Engineer: The target is a Flavobacteriales protein annotated as alpha-ketoglutarate decarboxylase, possibly just one domain. The binder is a nanobody, numbered sequentially.

Target: MKKFIFLFTLLTCSIIFSQESDTNFWENVQFGGSFGLGFGNNSTTIAIAPSAIYNFNPSFALGLGAGYQYAKRGDFKNNVFSSSLLSFYNPIPEVQISAEFEQLFVNRTLGNIKDNFSYPALYLGAAYRVGRNISIGFRYDVLFDENQSIYGSAISPVFRVFF

Starting nanobody: QVQLAETGGGLVQPGGARTLSCAASESNFRDYIMGWYRQAPGKPRELVAEILNGGVTGYGDSLKGRFTISRDNAANTVNLQMNNLAPEDTALYYCNAVLARPFPGPDYWGQGTQVTVSS

Folding the sequences together gives this model.
Amino acid sequence: MKKFIFLFTLLTCSIIFSQESDTNFWENVQFGGSFGLGFGNNSTTIAIAPSAIYNFNPSFALGLGAGYQYAKRGDFKNNVFSSSLLSFYNPIPEVQISAEFEQLFVNRTLGNIKDNFSYPALYLGAAYRVGRNISIGFRYDVLFDENQSIYGSAISPVFRVFF
Amino acid sequence: QVQLAETGGGLVQPGGARTLSCAASESNFRDYIMGWYRQAPGKPRELVAEILNGGVTGYGDSLKGRFTISRDNAANTVNLQMNNLAPEDTALYYCNAVLARPFPGPDYWGQGTQVTVSS
């Protein structure tokens, strides 16, 4: 019943968006994503997260993203899929503050042993706009748990580009 | 869609001055980053000057002091004052508008106005 109500809510939201002025909506949408690399403590992480954002005003945007990530830590190999909610606030044009909620779905292997789990992350971040459509910065996972997270640290660099 | 119209181009003698003007057809003009770019034949387009939605200005290399950008948000115009013009300033000058947002864009461009510096 709860999942049926959720699906019905998503369907009605889709109908509402379809009935709005498509031209005005798409003019405020940008596509892009983030790219991440991590190194250290016998670990390597490569991540890509295609995303779409909706711009409300010169300073504020909200968005959705989906990610894929490969992380190796010691002998553990992680294939990770994720979905995310994004928010961006630029108090001045060059400085960007972000909040991101990400749900990670991890497929971990060690030799022949496999383990699947999921966990949430909530990032607060700051970045500097280094080009017209490019920002570079850092994000901190306020839900970071050393025993659960595939990352070696709560803080990580982030590279974003939107068009 | 923003429409941009440049005026003020033409023939100028070396050492002369010229003011370019760009009119924008947009009610939220104050939310745009406005700029002037130029392109000489066979060269890439280059930034001449930009003025942010908050009024902060920036200039291309070696152009500060000779060129001054300003905007009038009530008139929806941006101007480029060019002084002490030299033959190397000969180019097609474009007005540019970029909607200010967390990741600025899209860009809008005018048709350009030719400035030719020759004796």

Where is the site?

Analyst: It spans several target strands, the neighbouring loops around P58, P93 and R132, and a helical stretch at E27 and N28. All structures and binding effects here come from computation, not measurement.

Engineer: Does R101T, in the nanobody's CDR3, weaken binding?

Analyst: Yes, predicted binding falls sharply. R101 hydrogen-bonds to the backbone of target E27 and rests against Q30 and N55. Threonine is probably too short to reach them, and no reliable pose emerges.

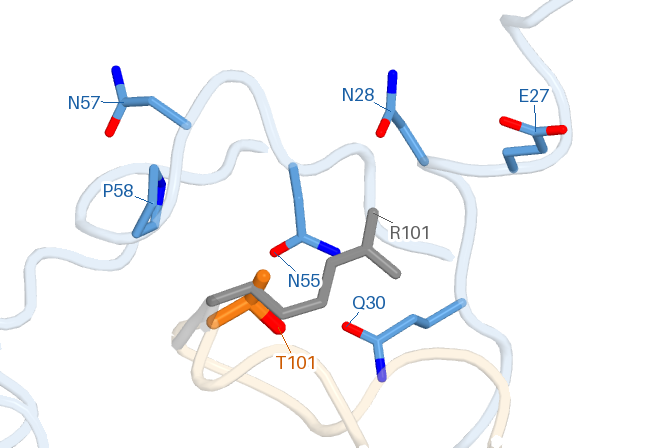
R101T near target E27, Q30 and N55, with the old side chain gray, the new one orange and target residues blue. These views use one predicted model apiece and draw its polar contacts as dashes; some don't hold up in repeat predictions, and the text doesn't count them.

Engineer: Tell me plainly whether N96D in CDR3 helps or harms.

Analyst: Neither, in the predictions. The asparagine only grazes target R132, while aspartate forms a salt bridge with it. Binder D107 already pairs with that arginine, so another acid may add little.

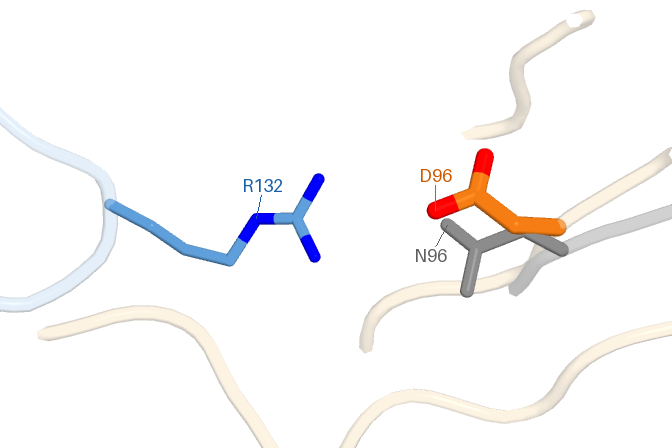
N96D beside target R132.

Engineer: Is D31L+F103M better, worse or the same as the parent sequence?

Analyst: Far worse, as modelled, with no dependable pose. D31 in CDR1 lies against target P58, and F103 in CDR3 sits among target I53, F88, Q96, N133, R160 and F162. Flexible methionine may fill that space poorly, but the two mutations' effects can't be separated.

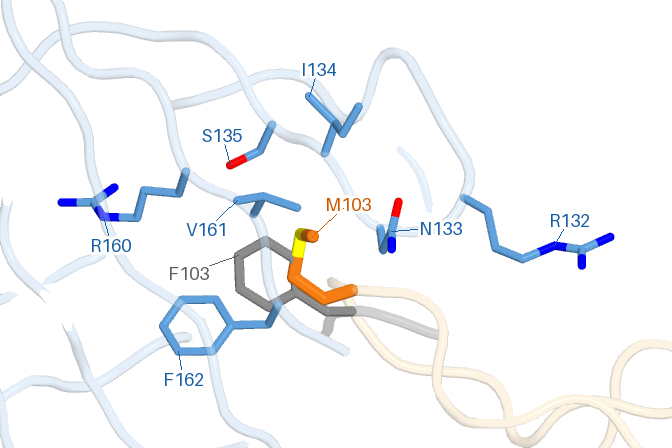
F103M overlaid on the parent's pose, near target N133, R160 and F162.

Engineer: Does the P102S variant lose affinity?

Analyst: Yes, much of its predicted affinity, and its placement becomes uncertain. This CDR3 proline nestles against target S59, F60, A61, F88 and N90. Serine offers less nonpolar surface and probably lets the loop flex.

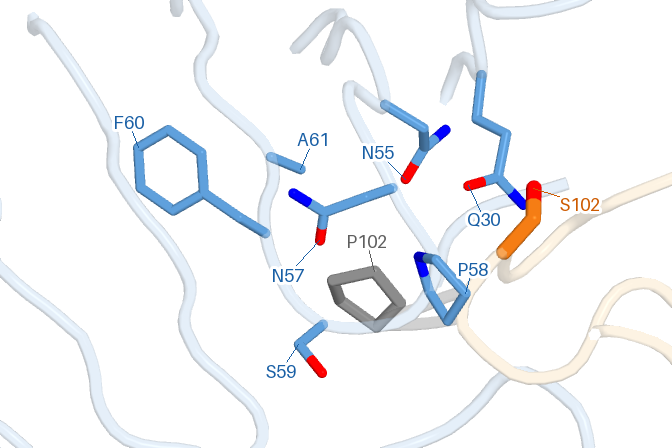
P102S overlaid on the parent's pose, near target S59, F60 and A61.

Engineer: Does A100Q+P102W weaken binding?

Analyst: Yes, greatly, by prediction, leaving no trustworthy pose. Binder A100 only brushes target N57 and P58, whereas P102 fits closely. Tryptophan adds bulk and gives up proline's backbone constraint, though the glutamine could also be responsible.

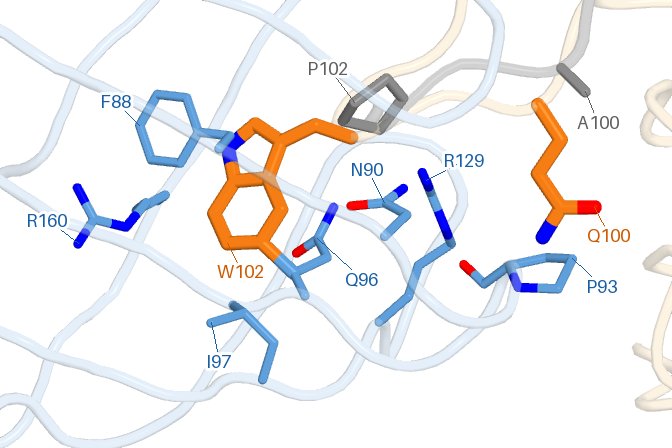
A100Q+P102W near target F88, N90 and Q96.

Engineer: Does G55R+T57L in CDR2 help or harm?

Analyst: It helps predicted binding and becomes the parent sequence. Neither original residue holds a steady contact. Now R55 stacks against target Y128 and hydrogen-bonds to it and to the R129 backbone, while L57 leans on target G131. Binder E50 also gains a salt bridge to target R132. The broader CDR2 footprint plausibly outweighs some lost CDR3 backbone bonds, but the credit belongs to the pair.

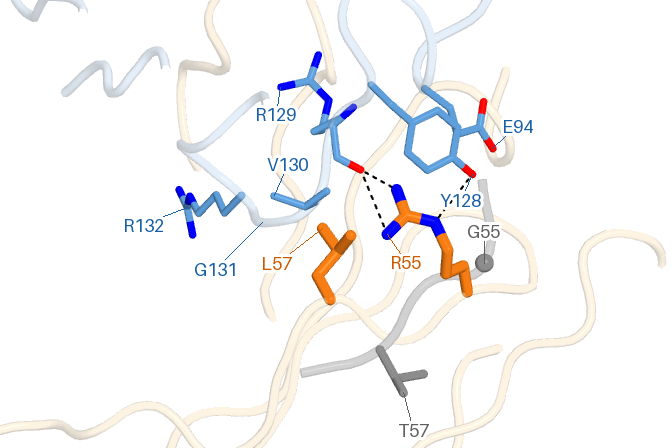
G55R+T57L near target Y128, R129 and G131, with the earlier binder overlaid on the new pose.

Engineer: How does E50W in CDR2 compare with that parent?

Analyst: It is predicted to be far worse, with no convincing pose. Tryptophan removes the charge that pairs with target R132, and its large ring may also crowd the interface.

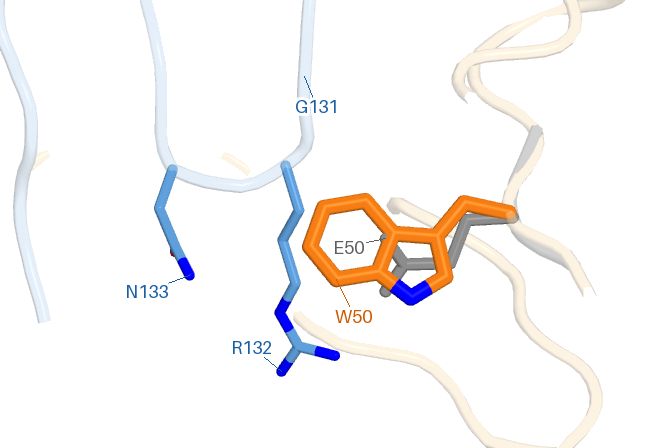
E50W overlaid on the parent's pose, near target G131, R132 and N133.

Engineer: Does P104A in CDR3 cost affinity?

Analyst: No, it gains predicted affinity and is carried forward. The proline touches target R129 and bonds through its backbone to Q30. Alanine keeps that bond, settles against target R132, and adds backbone hydrogen bonds to N133 and the R132 backbone. Unlike proline, alanine has an amide hydrogen to donate, which may explain the gain.

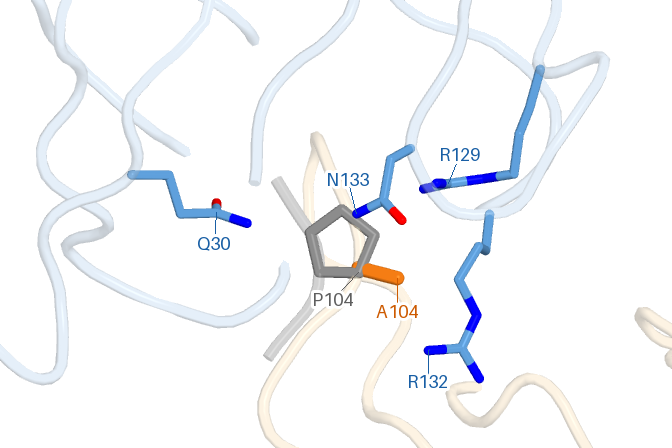
P104A near target Q30, R132 and N133.

Engineer: Does F103S weaken binding?

Analyst: Yes, the modelled binding is weaker. Serine adds a hydrogen bond to target Q30 and still touches I53 and F162, but loses the ring's contacts with F88, Q96, N133 and R160. The new bond apparently can't make up for that lost surface.

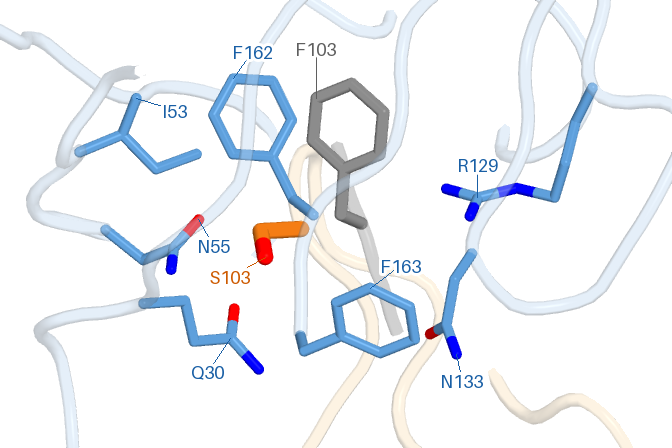
F103S near target Q30, I53 and F162.

Engineer: And does F103Y help or harm?

Analyst: Neither, really, as computed. Tyrosine keeps most of the ring contacts, trades target I53 for I134 and S135, and hydrogen-bonds to Q96 and S135. Binder P102 loses its backbone bond to target Q96, so the changes may cancel. The parent keeps phenylalanine.

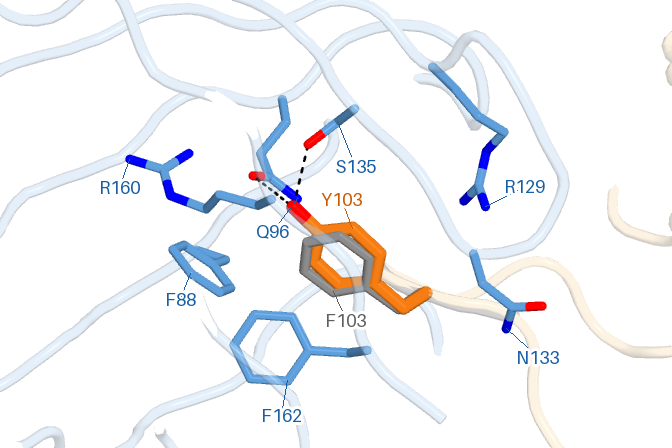
F103Y near target F88, Q96, S135 and F162.

Engineer: Is D31F better, worse or the same?

Analyst: About the same in the model. In this parent the aspartate merely skims target P93, while phenylalanine rests on P58. That nonpolar contact seems too peripheral to matter much.

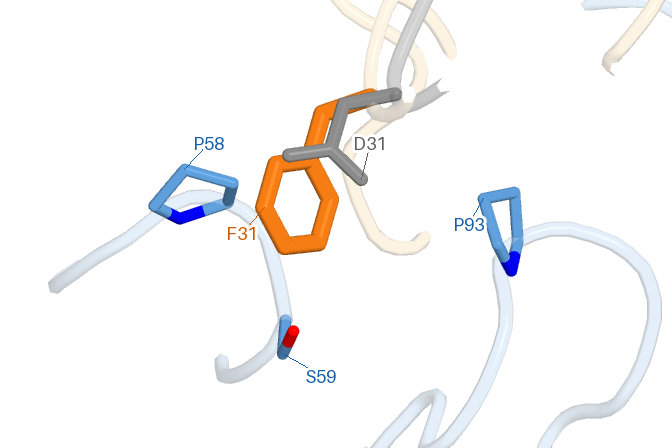
D31F near target P58 and P93.

Engineer: Does the V98A+F103Y variant lose affinity?

Analyst: No, predicted affinity rises, and this becomes the parent sequence. Y103 again hydrogen-bonds to target Q96 and S135. Since F103Y alone is neutral, V98A appears to tip the balance, at least alongside tyrosine. The contacts don't show why, as both valine and alanine at this CDR3 position hardly reach target R132.

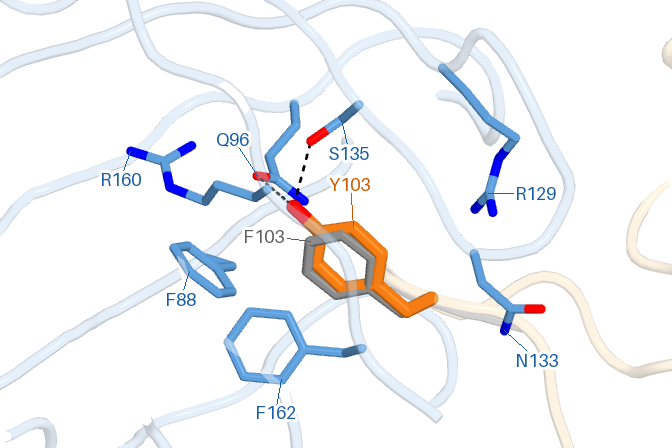
F103Y in the V98A+F103Y variant, near target Q96, S135 and R160.

Engineer: Does L52V in CDR2 weaken binding?

Analyst: No, it is expected to strengthen it, and the mutation stays. Leucine touches target P93 and E94, and valine only P93. However, binder N53 now meets target E94, and binder L57 reaches target R129. The shorter side chain may let its neighbours settle closer.

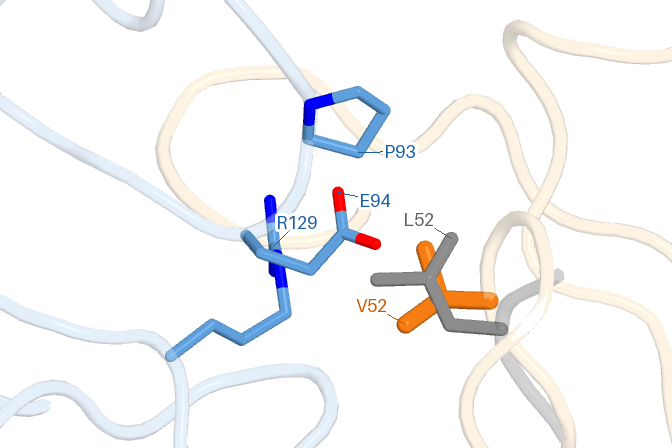
L52V near target P93, E94 and R129.

Engineer: Does P106K in CDR3 help or harm?

Analyst: Neither, according to the prediction. Proline and lysine both lack lasting contact with the target, so the added charge seems to find no partner.

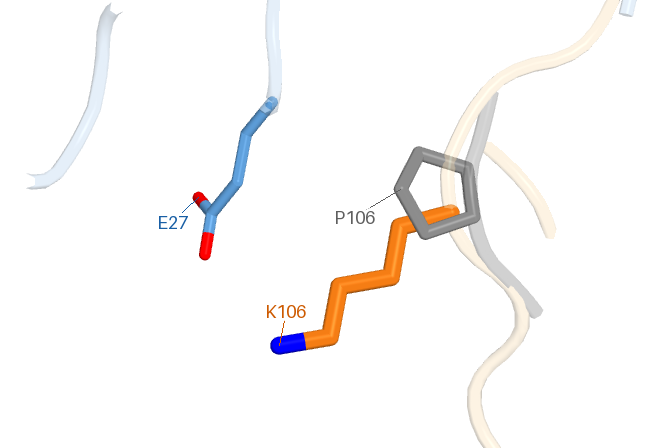
P106K with target E27.

Engineer: Is G105A, next door, better or worse than the parent?

Analyst: Predicted binding is about the same. Glycine has only a faint contact with target Q30, and alanine has no steady one. The loop appears to tolerate a methyl group without benefiting.

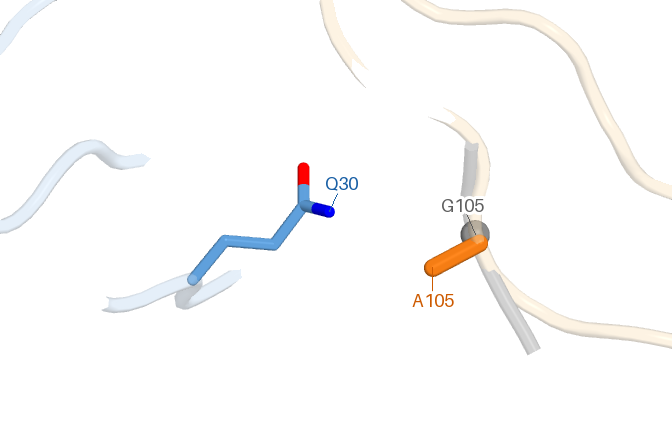
G105A with target Q30.

Engineer: Does P102D lose affinity?

Analyst: Yes, the predicted loss is large, and no credible pose remains. Here the proline sits against target S59, F88 and N90, with a backbone bond to R129. Aspartate would put a charge beside an aromatic ring. Like serine and tryptophan, it also lacks proline's compact rigidity, which may be the common problem.

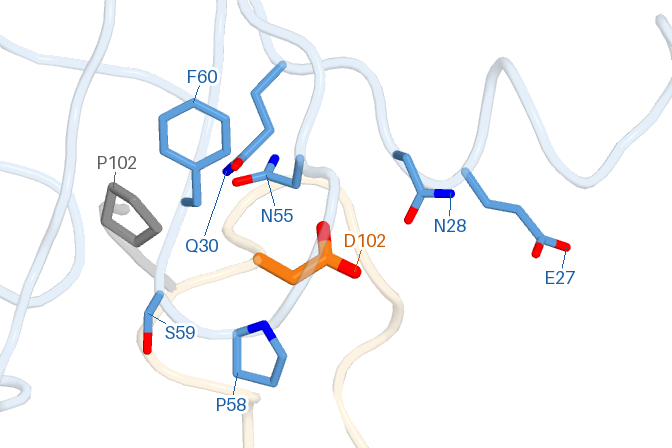
P102D overlaid on the parent's pose, near target P58, S59 and F60.

Engineer: Which design is best overall?

Analyst: The one carrying L52V+G55R+T57L+V98A+F103Y+P104A. It is predicted to bind far better than the starting nanobody, with a confidently modelled interface.

Final nanobody: QVQLAETGGGLVQPGGARTLSCAASESNFRDYIMGWYRQAPGKPRELVAEIVNGRVLGYGDSLKGRFTISRDNAANTVNLQMNNLAPEDTALYYCNAALARPYAGPDYWGQGTQVTVSS

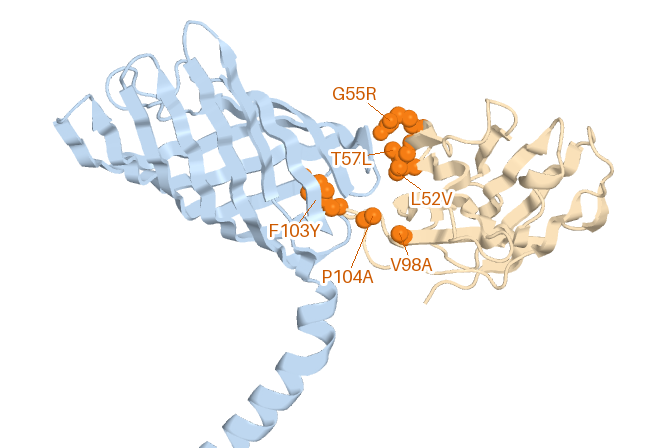
The final complex, with the target pale blue, the binder pale orange and side chains that differ from the start as orange spheres.

Engineer: So what does this target want from a binder?

Analyst: The predictions favor an interface centred on CDR3. That means a long polar arginine at binder position 101, proline at 102, and phenylalanine or tyrosine at 103 among target F88, Q96, R160 and F162. Alanine suits 104, where the backbone bonds to target R132 and N133, and 98 when paired with Y103.

In CDR2, they favor glutamate at 50 facing target R132, a compact valine at 52 against P93, and R55 together with L57 along the target's 128 to 131 stretch. The mutations at 96, 105 and 106, and D31F, make little predicted difference. Avoid shortening R101, replacing P102, removing the ring at 103, or swapping E50 for a bulky neutral residue.